# Shaping a minibinder against a nuclear transport factor 2 family protein

The surface this binder covers combines strands, helices and loops, with greasy side chains interspersed among polar ones. It belongs to a nuclear transport factor 2 family protein from Cytophagia, and our sequence may represent just one domain.

Target: MKKILFLAILLVNTALFAQTDPSATPTDCTNAFFKGMLDENGTIIEKVITDDFTIISYDGMMADKDLVLQGVNGGFVVIETATVEDLRVRTYGDAAVVTGTWKAKGAIQGNTLSSQIVFSAMCVKVAGNWKMANMQFTAAQ

Starting binder, 64 residues in two helices: SPLSFAIHTFLGPQLVNLKSEYERLKEEGKTDPKKAKEAEETKKELDETEKNRKALEEQDKAAQ

In silico complex, binder last:
């Protein structure tokens, strides 16, 4: 019984880590974007954003694809834990709006970081693949 | 710059969160000593975080 239960737990954990197509749905696209942020891996992010991607910070700073990838790959932020909460998806054909709250804890250049960010992402389906075209962050109050 | 992106994306929202929390606790602390103490602790964290943001902004300028 314990051996069978252990195998079942192991299989479930393996399935949870077996990443499906990160562009299959707007949810998958959004999760991959934040996974790339968590892992400090711009390659993951590049696969799920459009060539003309923009992100807009809470205070109106705009960043294009190249700046985002440099920022994520640059080692400035080390994220130790992160969660996405209250994820909601509204789909309109080949366009979708994804909203939620992103909570992240870690460090920025060795200084403690703990932030709560409400986001709205616009995703588009391009040649059968969902990609994020815009990300808007705001601060949670 | 890439560091500026990181500051605006992560540290900026944290400062907004802390300021909002401090103002709420300060108001509640007028009638609740536990909240007044929490406000003082939040103010210290806010001031430290603002100092960190300024230091990182100076680092970013120096790297340009």
């Amino acid at each position: 019984m314990k051996k069978i239960l252990f195998l079942a737990i192991l299989l479930v954990n393996t399935a949870l880590f077996a990443q499906t197509d990160p562009s299959a749905t707007p949810t998958d696209c959004t999760n991959a974007f934040f996974k790339g942020m968590l892992d400090e891996n711009g390659t993951i992010i590049e696969k799920v954003i459009t060539d003309d991607f923009t992100i807009i910070s809470y205070d109106g700073m705009m960043a294009d694809k190249d700046l985002v990838l440099q920022g994520v790959n640059g080692g400035f932020v080390v994220i130790e834990t992160a969660t996405v909460e209250d994820l909601r998806v509204r789909t309109y054909g080949d366009a979708a709006v994804v909203t939620g709250t992103w909570k992240a804890k870690g460090a920025i250049q060795g200084n403690t970081l703990s932030s709560q960010i409400v986001f709205s992402a616009m995703c588009v389906k391009v040649a059968g693949n969902w990609k994020m075209a815009n990300m808007q962050f705001t601060a949670a109050q | 710059s890439p560091l500026s992106f990181a500051i605006h994306t992560f540290l900026g929202p944290q400062l907004v969160n802390l300021k909002s929390e401090y103002e709420r606790l300060k108001e509640e602390g007028k009638t609740d000593p536990k909240k007044a103490k929490e406000a003082e602790e939040t103010k210290k964290e806010l001031d430290e975080t603002e100092k960190n943001r300024k230091a990182l902004e100076e680092q970013d300028k120096a790297a340009q």

Every structure and binding effect here is calculated, and none is measured. Each round makes one swap in the incumbent, the best design so far, and compares the two.

## Round 1: Pro2 to Ile

The binder's Pro2, early in its first helix, rests against the target's Leu67, Gln70 and Phe76. What does a branched side chain do here?

Prediction: Binding is about the same. Ile2 meets the same partners, suggesting that either nonpolar shape serves. The starting design remains the incumbent.

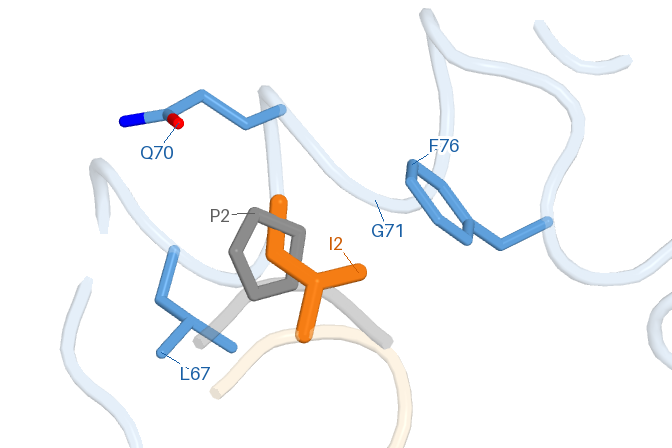
Pro2 to Ile beside the target's Leu67, Gln70 and Phe76, with the old side chain gray, the new one orange and target residues blue. Each close-up shows one of several predicted models, with close polar atoms joined by dashes; only those that persist from model to model count as bonds in the text.

## Round 2: Leu11 to Ile

Leu11, on the binder's first helix, only grazes the target's Ile108 and Leu113. Does moving its branch point matter?

Prediction: There is no appreciable change in binding. Ile11 settles against the target's Ile108, probably an even trade between similar greasy groups. The incumbent stays.

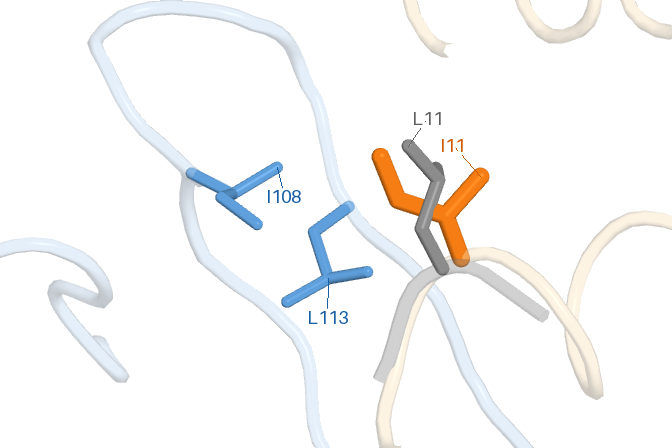
Leu11 to Ile near the target's Ile108 and Leu113.

## Round 3: Gln14 to Leu

The binder's Gln14 lies along the target strand from Leu113 to Ser115 and hydrogen-bonds to the Ser114 backbone. How does a hydrocarbon fare instead?

Prediction: The variant binds far worse and is dropped. Leu14 touches only the target's Ser114 and cannot form the hydrogen bond, which likely leaves a backbone group without its partner.

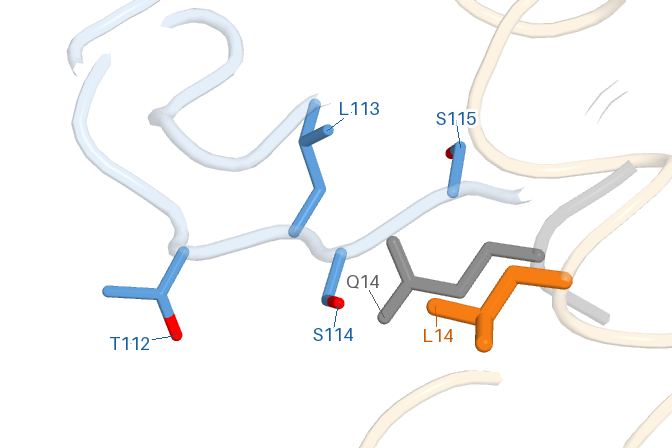
Gln14 to Leu beside the target's Leu113, Ser114 and Ser115.

## Round 4: Asn17 to Gln

Asn17 of the binder hydrogen-bonds to the target backbone at Gln116 and Ala140. What happens when its amide reaches one carbon farther?

Prediction: Binding holds roughly level, so Asn17 stays. Gln17 loses the bond to the target's Ala140 but keeps the one to Gln116 and also leans against that residue, perhaps in compensation.

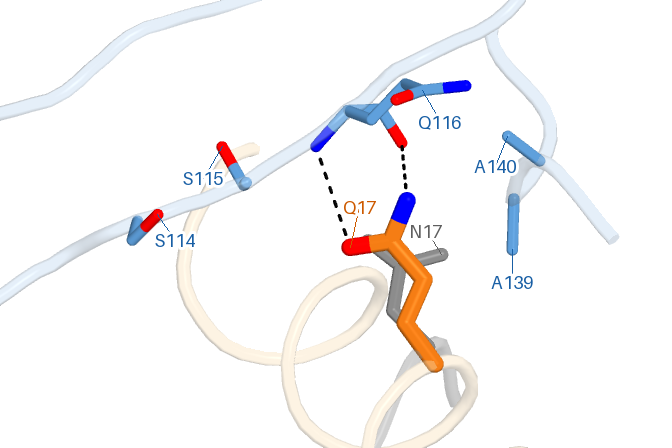
Asn17 to Gln near the target's Gln116 and Ala140.

## Round 5: Thr9 to Leu

The binder's small, polar Thr9 touches the target's Phe137. How does a larger, nonpolar residue compare?

Prediction: This design binds better and becomes the incumbent. Leu9 keeps the contact with Phe137 and extends to the target's Ile55 and Ser57. It probably fills a largely greasy space that threonine leaves partly empty.

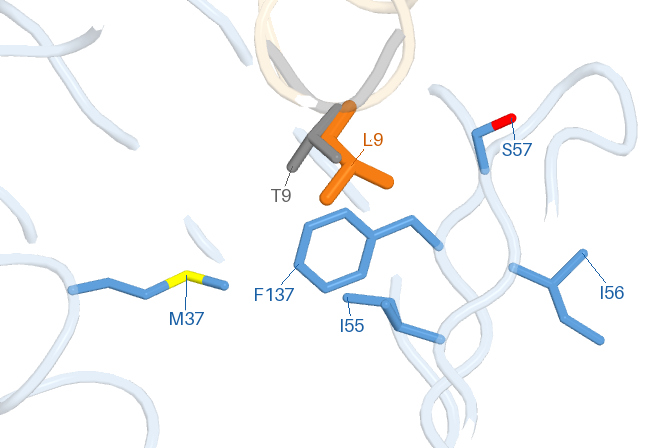
Thr9 to Leu among the target's Ile55, Ser57 and Phe137.

## Round 6: Arg53 to Met

On the binder's second helix, Arg53 just brushes the target's Tyr58. What follows from removing its charge?

Prediction: Binding is worse, and Arg53 is retained. Met53 has no consistent target partner. So faint a contact hardly explains the loss, although arginine might help through its charge or by supporting the binder's fold.

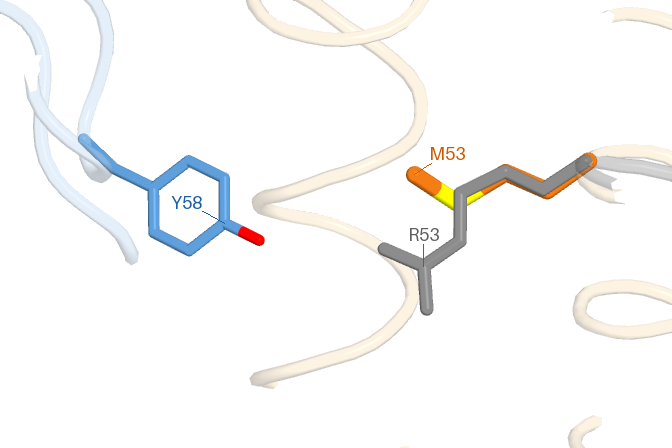
Arg53 to Met with the target's Tyr58.

## Round 7: Ala6 to Leu

Ala6, in the binder's first helix, touches the target's Ile108. What does extra bulk do here?

Prediction: The two designs bind about equally, and Ala6 stays. Leu6 meets the target's Gly71, Phe76 and Val77 instead, while the binder's Phe5 loses Gly71. The contacts may simply be redistributed, with no net gain.

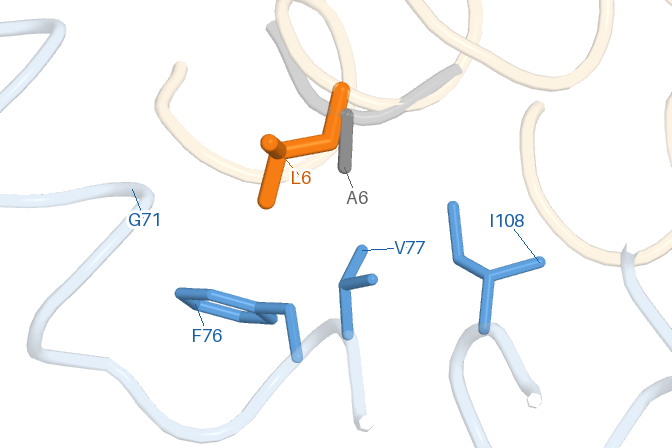
Ala6 to Leu near the target's Gly71, Phe76, Val77 and Ile108.

## Round 8: Leu9 to Gly

The binder's Leu9 sits against the target's Ile55, Ser57 and Phe137. What if the side chain goes altogether?

Prediction: The glycine version binds worse, so Leu9 remains. Gly9 only skims the target's Ser57, Ile117 and Phe137. As with threonine, the space is probably underfilled, and glycine may also loosen the helix.

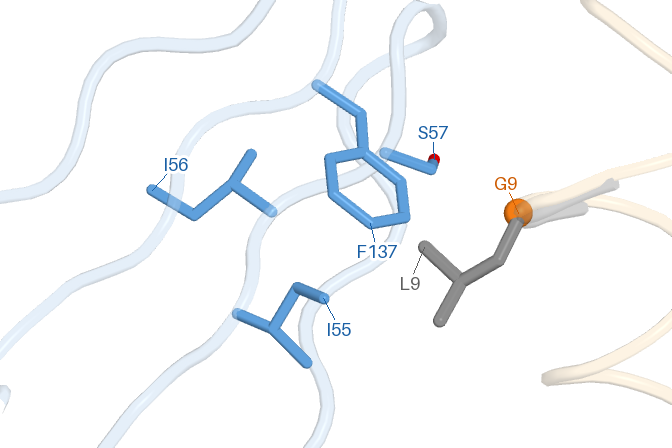
Leu9 to Gly among the target's Ile55, Ser57 and Phe137.

## Round 9: Phe5 to Leu

The ring of the binder's Phe5 contacts the target's Met61, Ala63, Leu67, Val68 and Gly71. How does a smaller aliphatic group suit this patch?

Prediction: With Leu5 the design binds better, giving a new incumbent. Leucine keeps all those partners except Gly71. The contacts alone do not explain the gain, but a flexible side chain may fit beside the target helix more comfortably than a rigid ring.

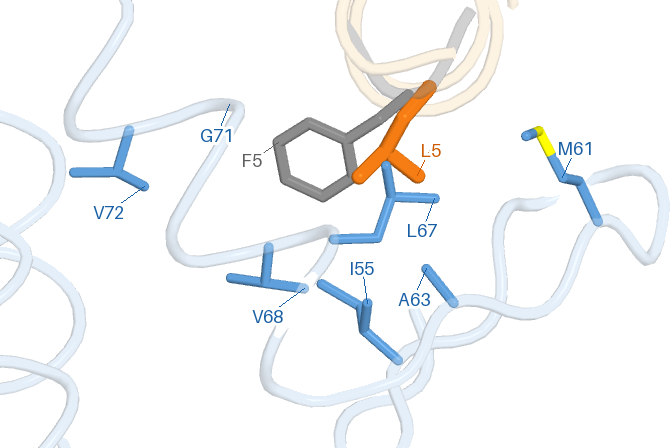
Phe5 to Leu beside the target's Met61, Ala63, Leu67, Val68 and Gly71.

## Round 10: Ile7 to Gln

The binder's Ile7 makes only glancing contact with the target's Ile108. Does polarity matter at this edge?

Prediction: Binding comes out worse, and the swap is discarded. Gln7 is just as marginal a neighbor of Ile108, so the interface offers no clear explanation. Isoleucine may help hold the binder's own shape.

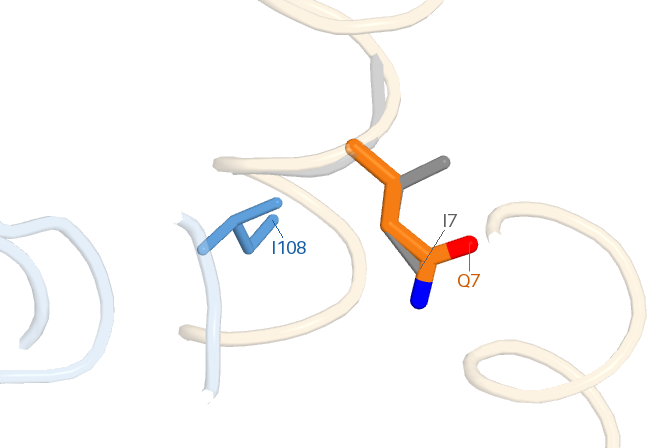
Ile7 to Gln near the target's Ile108.

## Round 11: Leu56 to Ala

From the binder's second helix, Leu56 reaches the target's Ile108 and Gln109 in a loop. What does trimming it to a methyl group do?

Prediction: The trimmed design binds worse, so the incumbent stands. Ala56 makes no lasting contact with the target, presumably because it is too short to reach the loop.

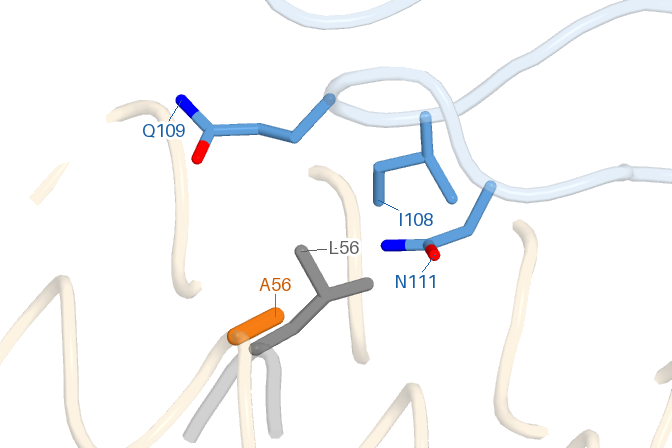
Leu56 to Ala near the target's Ile108 and Gln109.

## Round 12: Asn52 to Leu

Also on the second helix, the binder's Asn52 rests against the target's Asn111. How does a nonpolar residue of similar size perform?

Prediction: It binds better and takes over as incumbent. Leu52 has the same partner, while the binder's Phe10 regains the target's Ile79 and its Asn17 regains the bond to Gln116. Leucine favors helices more than asparagine does, so it may steady the binder.

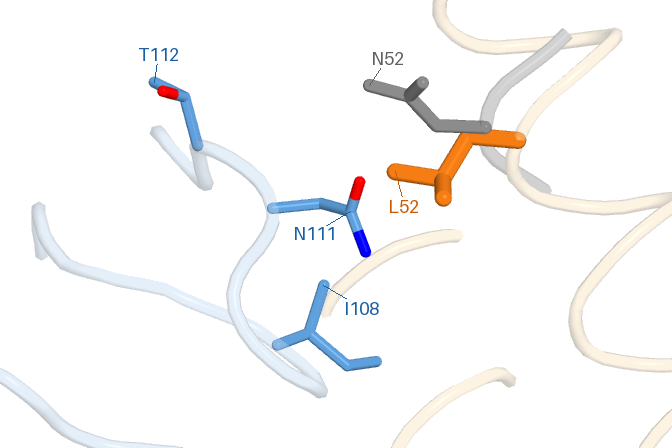
Asn52 to Leu beside the target's Asn111.

## Round 13: Pro13 to Glu

The binder's Pro13 nestles among the target's Tyr58, Ile117 and Ala139. What happens with a longer, acidic residue?

Prediction: Binding is far worse, and Pro13 stays. Glu13 hydrogen-bonds to the target's Tyr58 backbone and touches Tyr58, Ile117, Phe137 and Thr138, but the binder's Phe10 loses Ile79 and its backbone bond to Ser115. Burying a charge here probably costs more than the new contacts repay.

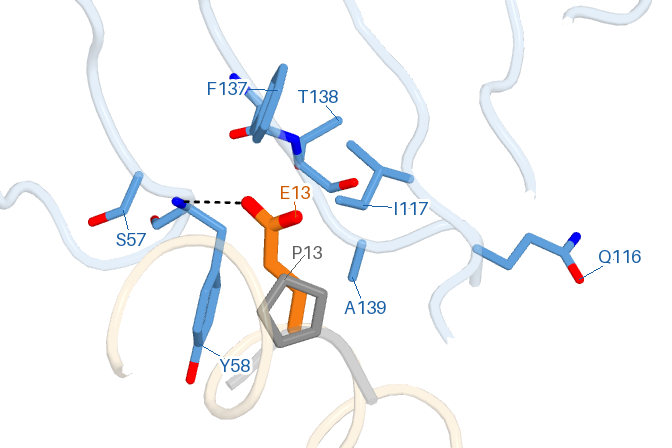
Pro13 to Glu among the target's Tyr58, Ile117, Phe137 and Ala139.

## Round 14: Phe10 to Lys

The binder's Phe10 contacts the target's Val77, Ile79, Trp102 and Leu113, and its backbone hydrogen-bonds to Ser115. How does lysine do in its place?

Prediction: This variant binds far worse and is set aside. Its placement on the target is too uncertain to describe contacts. A charged tip is likely a poor substitute for a ring in this hydrophobic pocket.

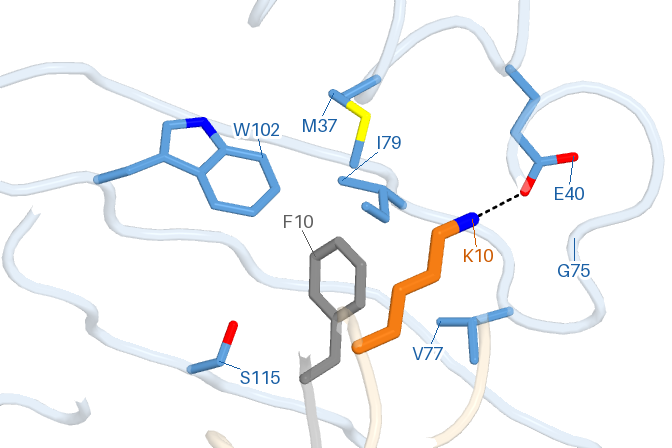
Phe10 to Lys with the target's Val77, Ile79 and Trp102.

## Round 15: Gln14 to Arg

In the incumbent, the binder's Gln14 touches the target's Leu113 and Ser114, bonding to the latter's backbone. What does a longer, charged hydrogen-bond donor do?

Prediction: Arginine makes binding far worse, so Gln14 is kept. Arg14 touches only the target's Leu113, and the binder's Phe10 loses Ile79 and Trp102. Both leucine and arginine forfeit the backbone bond, suggesting that glutamine's particular reach and amide matter.

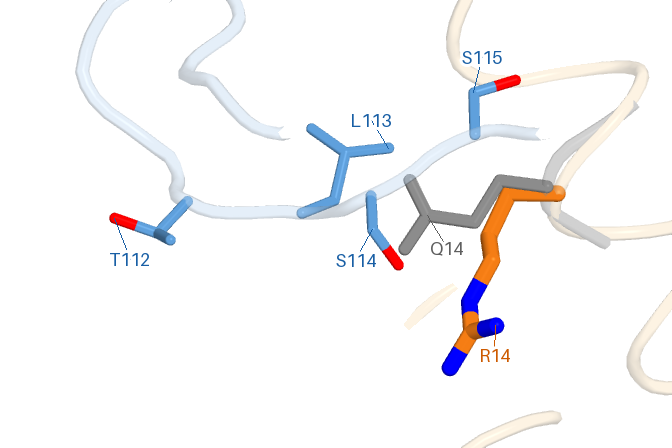
Gln14 to Arg beside the target's Leu113 and Ser114.

## Round 16: Ser1 to Ile

Ser1, just ahead of the binder's first helix, lightly brushes the target's Met61 and Leu67. How does a greasy residue work at this tip?

Prediction: The design binds far worse and is not kept. Ile1 does lie against the target's Leu67, so contacts do not account for the drop. Serine often caps the start of a helix, a role isoleucine's side chain cannot fill.

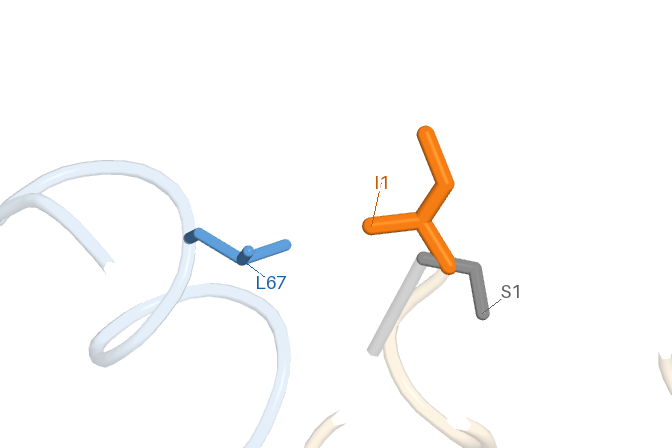
Ser1 to Ile near the target's Leu67.

## Round 17: Leu11 to Phe

The binder's Leu11 now sits against the target's Ile108. What does an aromatic ring change?

Prediction: Binding is worse, and Leu11 remains. Phe11 adds the target's Leu113, and the binder's Ser20 and Gln59 gain hydrogen bonds to the target's Gln141 and Gln109. These gains leave the result unexplained, though the ring may be awkwardly large where leucine and isoleucine both fit.

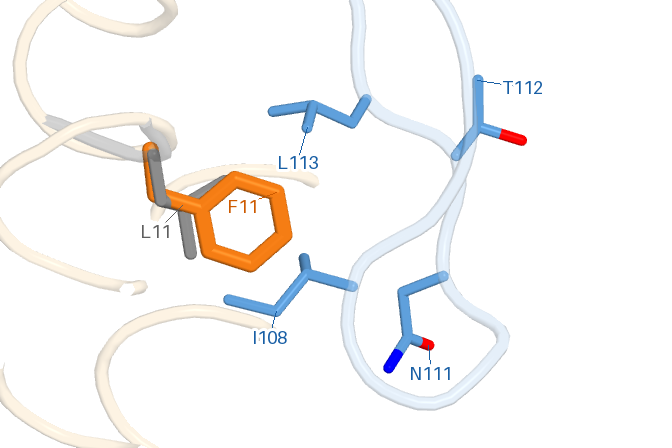
Leu11 to Phe beside the target's Ile108 and Leu113.

## Round 18: Leu56 to Val

The binder's Leu56 still meets the target's Ile108 and Gln109. How does a shorter, branched side chain compare?

Prediction: Valine leaves the design binding far worse, so the incumbent holds. Like alanine, Val56 appears to fall short of the target loop. Its poorer fit to helices might explain the steeper drop.

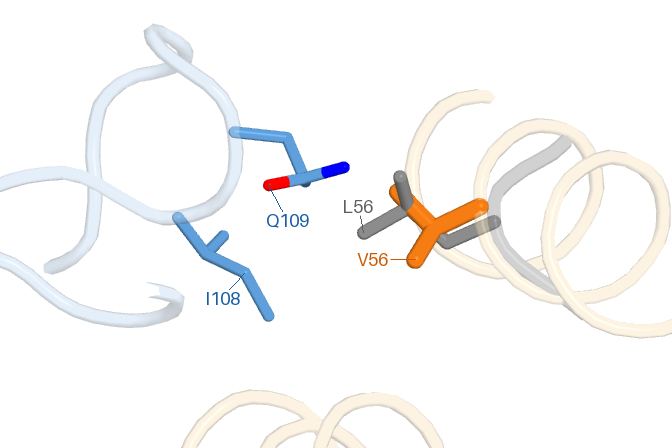
Leu56 to Val near the target's Ile108 and Gln109.

## The design with Phe5, Thr9 and Asn52 changed to Leu

The best design overall carries these three swaps. It is predicted to bind far better than the start, and its interface is modelled with confidence.

Final binder: SPLSLAIHLFLGPQLVNLKSEYERLKEEGKTDPKKAKEAEETKKELDETEKLRKALEEQDKAAQ

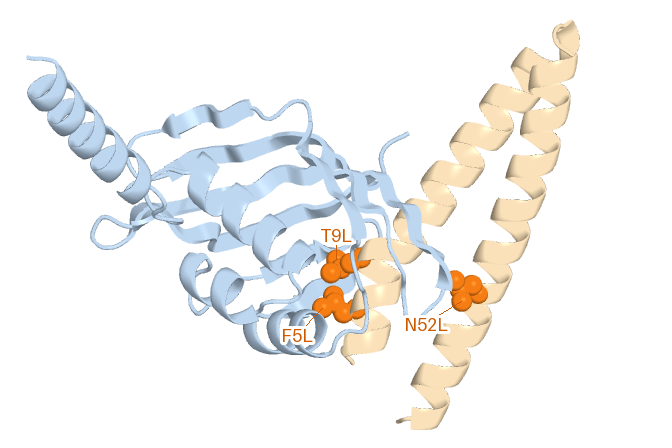
The whole final complex, with the target pale blue, the binder pale orange and side chains that differ from the start as orange spheres.

## What this target wants from a binder

The predictions favor a first helix with well-fitted nonpolar side chains: Phe10 in the target's pocket around Trp102, Leu9 against its Ile55 and Phe137, Leu5 beside its Leu67 and Val68, and compact Pro13 by its Tyr58. Along the target's backbone they favor amides, with binder Gln14 bonding to Ser114 and either Asn or Gln at binder position 17 bonding to Gln116. The binder's His8 and Val16 also contact the target but are untested.

On the second helix, the predictions favor Leu52 beside the target's Asn111 and Leu56 reaching its Ile108 and Gln109. Binder positions 2, 6 and 11 tolerate the aliphatic alternatives tried.

They argue against charge at binder positions 10, 13 and 14, shorter side chains at 9 and 56, and rings at 5 and 11. They also favor keeping the binder's Ser1, Ile7 and Arg53, despite how little these touch the target.